Client: This site on a putative thioredoxin from Pseudomonadota is mostly loops, rich in proline and valine, with few charges to pair with. How does an antibody Fv grip nonpolar side chains and bare backbone?

Target: MKSVLYLIVSVLLLACADQQGAQPPSRLEELRGHWVVINYWAQWCKPCIEEIPELNALDRTYDQVTVLGVNFDGATGQELAQQQQQLGVAFATLEADPSEDLGIPRPVVLPTTLIVSPDGELTQTLVGPQTLESLALATRQTTGGNTE

Starting Fv: VH: EVQLVESGPALVKPTQTLTLTCSFSGFSLSTSVSVDSWIRQPPGKALEWLALILYISGDDYITYSSSLKTRLTISKDTSKSQVVLTMTNMDPVDTATYYCARFDTGDHPGVFSEALWGRGTLVTVSS VL: QPVLTQPPSASGTPGQRVTISCSGSSSNFGRLVVSWYQQVPGTAPKLLIYGNSNRASGVPDRFSGSKSATSASLAISGLQSEDEADYYCAAGYSSGGLIWVFGGGTKLTVL

Structure prediction before any mutation:
């Protein structure tokens, strides 16, 4: 009777933990320890297109920074791949919008760039096109020591 | 205090060009994102969006209602704190109350959490 | 231009809960961010709800918004006579740039 009770309680606790916390690990949870830069973009957004090379450079330059895209129009599959190729997007794209998990309303203005700390906290929301310099500063890869 | 005021003619004749000015005051300078927009409402009818200017990082992006695009021009003069709408070839069906509005991100970057509307100005298009 | 569809009218008695719906003509409705406006006759519209479900400053907590993949809803609990007004859903929408769309409006009558 005690052995059966321990098994039932253990299974229930594991099943409850698995069910309550058993959503597939989000891409953001997999990236704990990294700064994550989430960029909302669309193929019709000219300032988005202009900043994509800066985001590609950020993703390439700093090992502790990962850039992820969100397609504002919700393109998936081959349509998304076509848009990425046409716009030169070299960073991966989230298929699920992270705004709810980050506790913010979905951005409406493009481009919008979310800065997520290695602890998984949203530290900044940057609206408008960014540069490699501004992004490196926002992700603590540089200090602004050149501004003395 | 923050304020938007529409000004322009109350009466225009068919085929004339309407020019409306939105004057605003009490806004402090901000690096936030904002939208300045014109919306109209014919008597007893729904709100109809006409045009907007989206301000991002020192640049303006203009869009127009697709059905009225060829008749509309929106412009902004930041030195006068004014947004101007021009609508060509006015017709009696364009009789409406015309509103200017500002939508602002406030403390919530990326979304428009604040909206301020003028009181509106009735424009009657009649012979 | 995309169309946001609302019922043309709604009614309730004081103290009731009333829900006003908003749905889109586009398959991308789930990605829209919906705002709600109140317009008392003879006045300019006033923002009630932004970001699908956030109350604007000074709006009583008896007003609430919700959003699904296919529709948005404004709910008014504890209905009061001053809630008699027109209600509009609105959204920013992507089509070669940011455009703004209003629903057709719902006239709420308090009986």
């Amino acid at each position: 009777m005690k052995s059966v009770l321990y098994l039932i309680v253990s299974v229930l606790l594991l099943a409850c933990a698995d069910q309550q916390g058993a959503q597939p690990p989000s891409r953001l949870e997999e990236l704990r320890g990294h700064w994550v830069v989430i960029n909302y973009w669309a193929q019709w957004c000219k300032p988005c297109i202009e900043e994509i090379p800066e985001l590609n450079a950020l993703d390439r330059t700093y090992d502790q920074v990962t850039v992820l895209g969100v397609n504002f129009d919700g393109a998936t599959g081959q349509e998304l791949a076509q848009q990425q190729q046409q716009l030169g997007v070299a960073f991966a794209t989230l298929e699920a919008d992270p705004s709810e998990d980050l506790g913010i309303p979905r951005p409406v203005v493009l481009p919008t760039t979310l800065i997520v700390s290695p602890d998984g906290e949203l530290t900044q929301t940057l609206v408008g096109p960014q540069t490699l310099e501004s992004l490196a500063l926002a992700t603590r890869q540089t200090t602004g020591g050149n501004t003395e | 205090e923050v304020q938007l005021v529409e000004s322009g003619p109350a009466l225009v004749k068919p085929t004339q060009t309407l020019t409306l000015t939105c004057s605003f005051s009490g806004f402090s300078l901000s690096t936030s994102v904002s939208v300045d927009s014109w919306i109209r409402q014919p008597p007893g009818k729904a709100l109809e969006w006409l045009a907007l200017i989206l301000y991002i990082s020192g640049d303006d992006y203009i869009t127009y209602s697709s059905s009225l695009k060829t008749r509309l021009t929106i412009s902004k003069d930041t030195s006068k704190s004014q947004v101007v709408l021009t609508m060509t070839n006015m017709d009696p069906v364009d009789t409406a109350t015309y509103y200017c509005a500002r939508f602002d991100t406030g403390d919530h970057p990326g979304v428009f959490s604040e909206a301020l509307w003028g009181r509106g100005t009735l424009v009657t298009v009649s012979s | 231009q995309p169309v946001l569809t609302q019922p043309p009218s709604a009614s309730g008695t004081p103290g009731q809960r009333v829900t006003i719906s908003c749905s889109g003509s586009s398959s991308n409705f789930g990605r829209l961010v919906v705002s709600w406006y109140q317009q008392v006759p003879g006045t300019a519209p006033k923002l009630l709800i932004y970001g699908n479900s956030n109350r604007a400053s000074g709006v009583p907590d008896r007003f609430s918004g919700s959003k699904s993949a296919t529709s948005a809803s404004l709910a008014i609990s504890g209905l009061q006579s001053e809630d008699e007004a027109d209600y509009y859903c609105a959204a920013g929408y992507s089509s070669g740039g940011l455009i703004w769309v209003f629903g057709g409006g719902t006239k709420l009558t308090v009986l």

Consultant: Generally through close fit and well-aimed hydrogen bonds. All the structures and binding effects we discuss are computed, not measured. Numbering is sequential along each chain, and binder residues are marked heavy or light.

Client: Is the candidate with light N54Y and light G96R a worse binder than the starting design?

Consultant: No, it is predicted to bind better, and both swaps stay. In CDR-L2, light Asn54 only grazes target Pro105, whereas tyrosine rests against it, a common pairing of aromatic ring and proline. In CDR-L3, light position 96 just brushes target Trp44 before and after. The contacts point toward the tyrosine, but neither swap is tested alone.

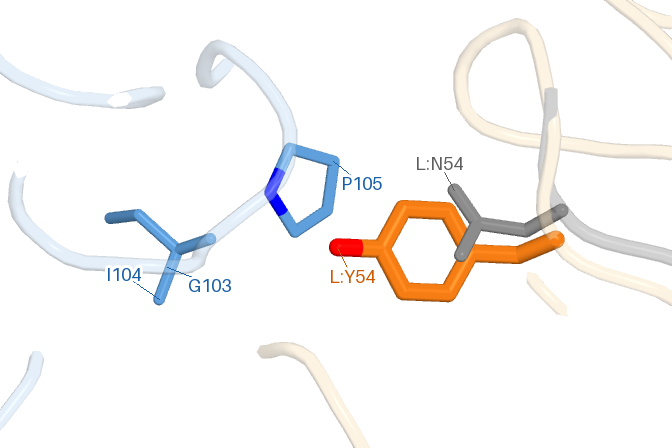
Light N54Y near target Gly103, Ile104 and Pro105, with the old side chain gray, the new one orange and target residues blue. Only one of the repeated predictions is pictured each time, with dashes for its possible hydrogen bonds; some don't hold up in repeat predictions, and the text doesn't count them.

Client: Is heavy G110F predicted to improve on the best design so far?

Consultant: No, it is a large step backward. Heavy Gly110, in CDR-H3, forms backbone-to-backbone hydrogen bonds with target Val108 and Val109. With phenylalanine, no reliable binding arrangement emerges. Such a close approach presumably leaves no room for a bulky side chain, so glycine stays.

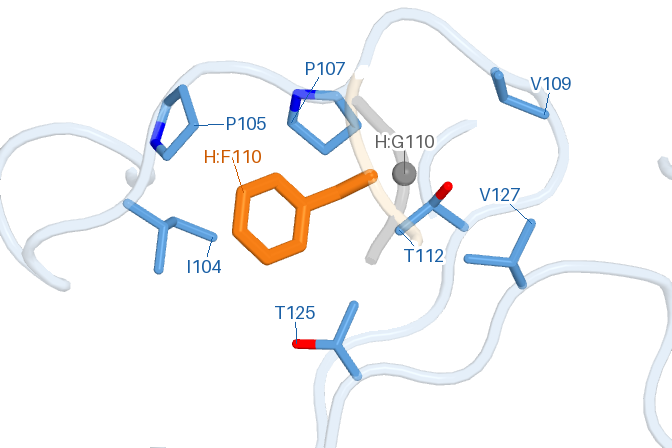
Heavy G110F among target Pro105, Pro107, Val109 and Thr125.

Client: Were the binder to carry heavy I56L, how would it fare?

Consultant: Likely better, and the swap is kept. In CDR-H2, heavy Ile56 leans on target Val109, while leucine reaches target Val127 and Gly128. The two are equal in size and similarly nonpolar, so branching farther from the backbone probably suits this patch.

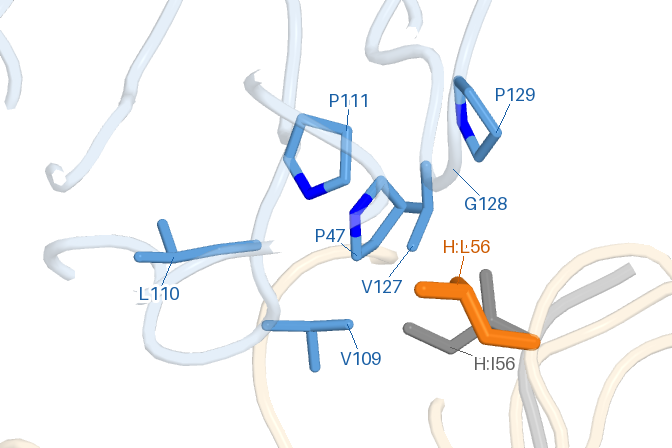
Heavy I56L beside target Val109, Val127 and Gly128.

Client: After light Y54L, how well does it bind?

Consultant: Probably about as well as before, so tyrosine remains. Leucine also lies against target Pro105, suggesting that this contact can use nonpolar bulk without an aromatic ring.

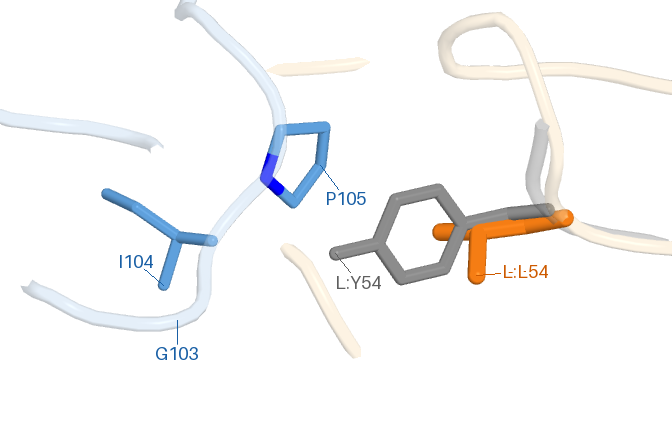
Light Y54L beside target Gly103, Ile104 and Pro105.

Client: Do heavy L56K and light Y54N together bring stronger binding?

Consultant: No, predicted binding weakens sharply, and both are dropped. Heavy Leu56 had covered target Val127 and Gly128, and light Tyr54 target Pro105; this candidate cannot be placed with confidence. A charged lysine on a nonpolar patch is a plausible cause, but the simultaneous return to asparagine may contribute.

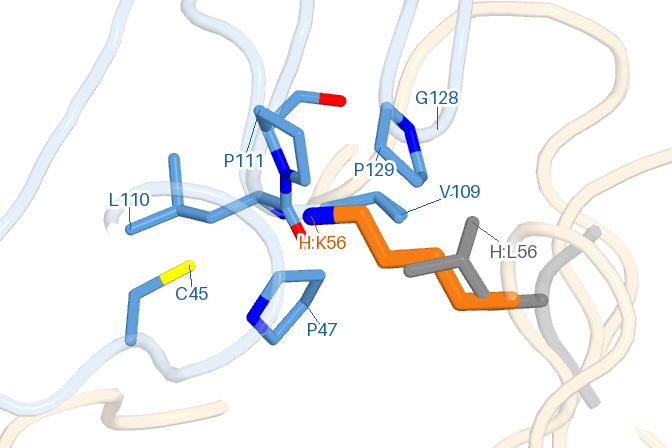
Heavy L56K, laid onto the earlier design's pose, near target Pro47, Val109 and Gly128.

Client: How does heavy V111N compare in affinity with the best design so far?

Consultant: It is computed to match it closely and is not adopted. In CDR-H3, heavy Val111 touches target Pro105 and Val108. Asparagine keeps the first contact and hydrogen-bonds to the backbone of target Arg106. Elsewhere, heavy Leu56 meets target Val109, heavy His108 meets target Ile104, and light Tyr54 bonds to the backbone of target Gly103. The cost of stripping water from an amide may offset these gains.

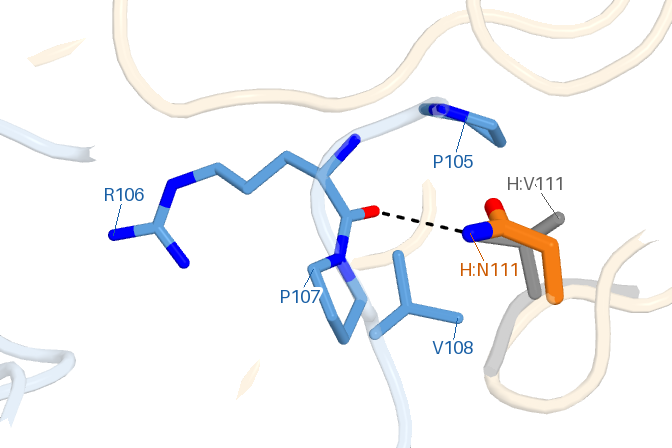
Heavy V111N alongside target Pro105, Arg106 and Val108.

Client: Is the binder worse after light L98W?

Consultant: No, it is expected to bind about the same, and leucine stays. Light Leu98, in CDR-L3, scarcely reaches target Val108. Tryptophan settles against it, and light Tyr54 picks up target Ile104, yet the extra contact brings no evident benefit.

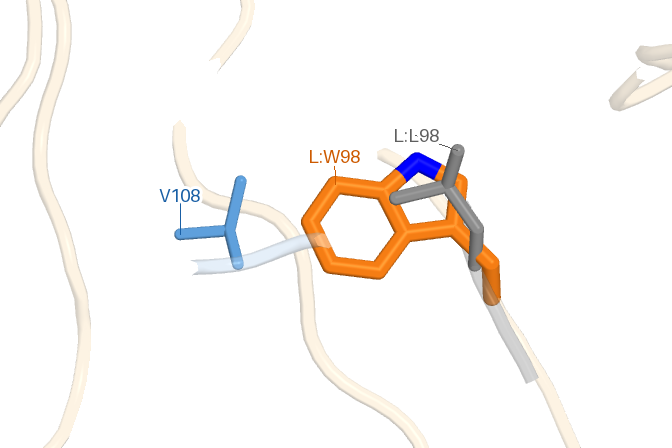
Light L98W next to target Val108.

Client: Would heavy Y61M with heavy G110L be an improvement?

Consultant: No, the prediction is a major setback, and neither is kept. Heavy Tyr61, in CDR-H2, had rested on target Pro47, and heavy Gly110 had paired with the target's backbone; now there is no trustworthy pose. Crowding at heavy position 110 would fit the phenylalanine result, though the methionine could hurt too.

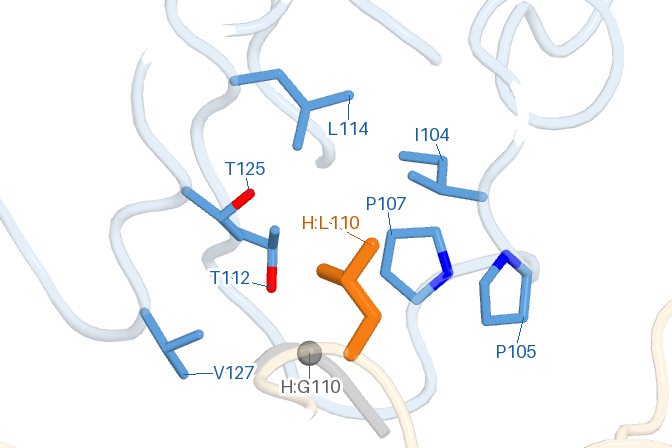
Heavy G110L among target Pro105, Pro107, Thr125 and Val127.

Client: How would a candidate with heavy L56V and light Y54S fare?

Consultant: Likely far worse, so both are discarded. Valine holds target Val127 but loses Gly128, and serine gives up target Pro105 without finding a steady partner. Heavy Gly110 also loses its bond to target Val109, although light Ser94 gains contact with target Trp44 and Phe72. Shortening both side chains seems to loosen the fit, but their shares cannot be separated.

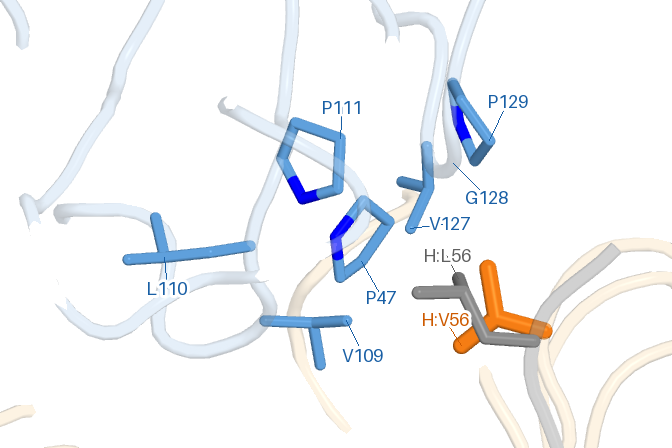
Heavy L56V near target Val109, Val127 and Gly128.

Client: How well does it bind after heavy V33L?

Consultant: Probably less well, so valine stays. Both side chains sit on target Val109 and Val127 from CDR-H1, and heavy Leu56 even gains target Val109. The contacts do not explain the loss.

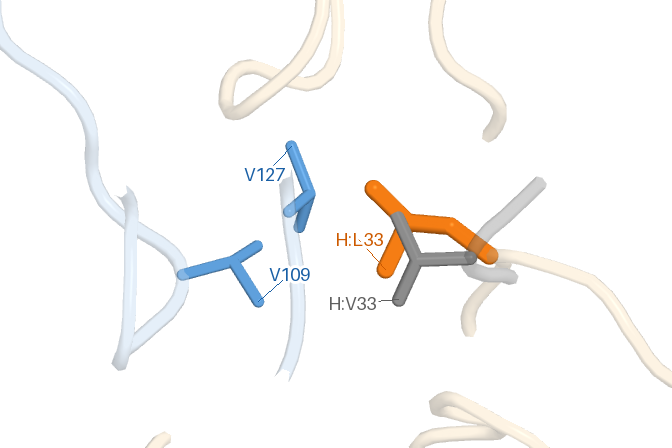
Heavy V33L with target Val109 and Val127.

Client: Does light V33G strengthen binding?

Consultant: No, modelled binding is about level, and the swap is left out. Light Val33, in CDR-L1, touches target Arg106 and Val108, while glycine makes no lasting contact. Light Tyr54 may compensate by meeting target Ile104 and bonding to the backbone of target Gly103, or the valine may simply contribute little.

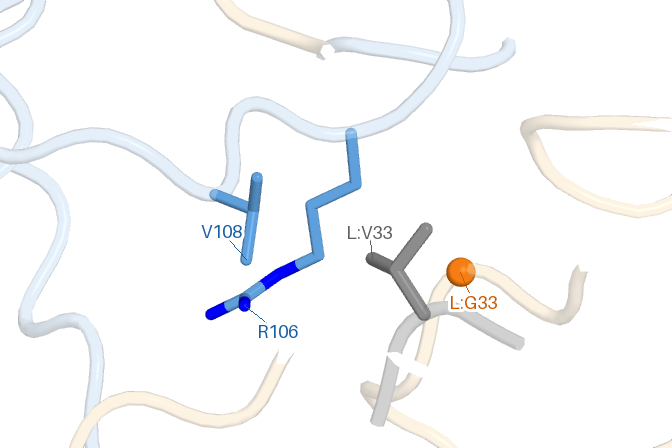
Light V33G with target Arg106 and Val108.

Client: How does the affinity of heavy Y61L compare with the best design so far?

Consultant: It is predicted to fall far short, so tyrosine stays. Leucine still touches target Pro47, but heavy Leu56 loses target Val127 and Gly128, and light Arg31 loses its packing against target Asp73. The broad ring may seat the antibody so that other contacts can form.

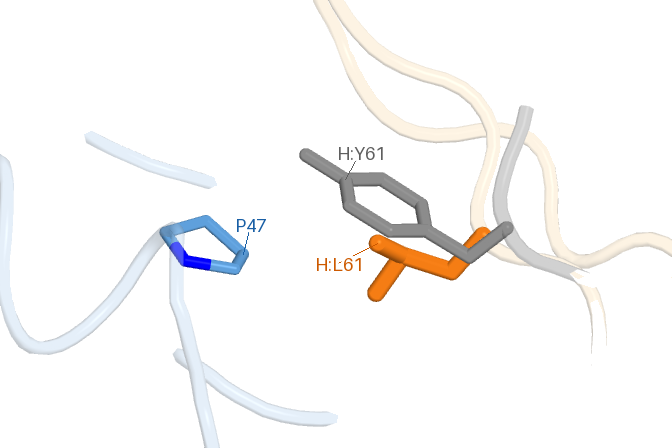
Heavy Y61L beside target Pro47.

Client: Does light V33Q make a worse binder?

Consultant: No, predicted binding is about the same, and valine is retained. Glutamine lies against the same target residues, Arg106 and Val108. Together with the glycine result, this suggests a tolerant position.

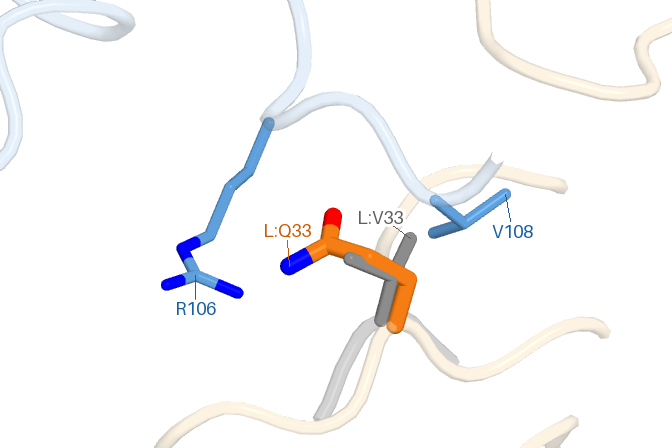
Light V33Q with target Arg106 and Val108.

Client: Is light S94N predicted to be an improvement?

Consultant: Yes, and it is kept. In the best design so far, light Ser94 in CDR-L3 only skims target Trp44. Asparagine presses against target Trp44 and Phe72 and hydrogen-bonds to the backbone of target Val108, so its longer reach and amide plausibly both help. Light Arg31 gains a bond to the backbone of target Phe72, heavy Leu56 meets target Val109, and light Val33 meets target Pro105. In exchange, heavy His108 leaves target Pro105 and heavy Gly110 loses both backbone bonds, suggesting that the glycine matters more for its smallness than for those bonds.

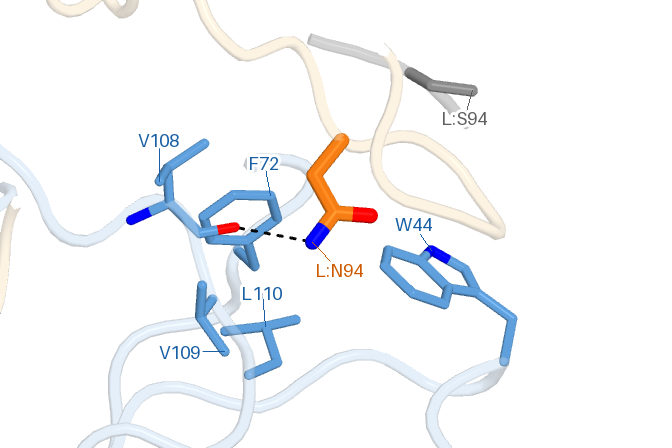
Light S94N, with the old binder laid onto the new pose, near target Trp44, Phe72 and Val108.

Client: Which design comes out best overall?

Consultant: That last candidate, carrying heavy I56L and light N54Y, S94N and G96R. It is predicted to bind far better than the start, with a confidently modelled interface.

Final Fv: VH: EVQLVESGPALVKPTQTLTLTCSFSGFSLSTSVSVDSWIRQPPGKALEWLALILYLSGDDYITYSSSLKTRLTISKDTSKSQVVLTMTNMDPVDTATYYCARFDTGDHPGVFSEALWGRGTLVTVSS VL: QPVLTQPPSASGTPGQRVTISCSGSSSNFGRLVVSWYQQVPGTAPKLLIYGNSYRASGVPDRFSGSKSATSASLAISGLQSEDEADYYCAAGYNSRGLIWVFGGGTKLTVL

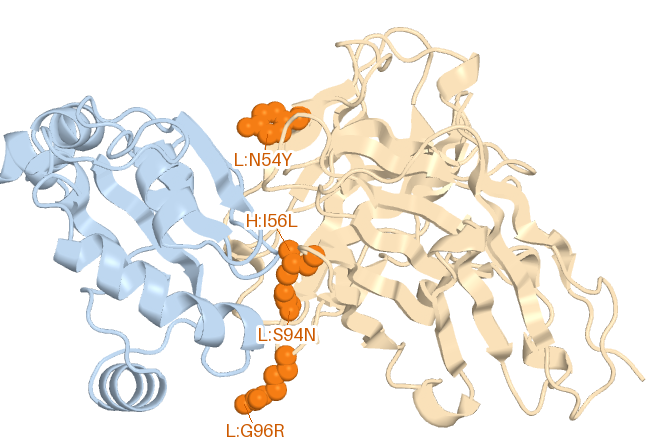
The final complex, with the target pale blue, the binder pale orange and side chains that differ from the start as orange spheres.

Client: So what does this target want from a binder?

Consultant: The predictions favor closely fitted nonpolar side chains over target Val109 and Val127: valine at heavy 33 and leucine at heavy 56. They favor covering the target's prolines, with heavy Tyr61 on Pro47 and tyrosine or leucine at light 54 on Pro105. They also favor tiny glycine at heavy 110, and asparagine at light 94 to reach both aromatic rings and backbone. Light 33, light 98 and heavy 111 accept the swaps tried without benefit.

They argue against bulk at heavy 110, leucine at heavy 33 or 61, and a charged or shorter residue at heavy 56 combined with a small polar one at light 54.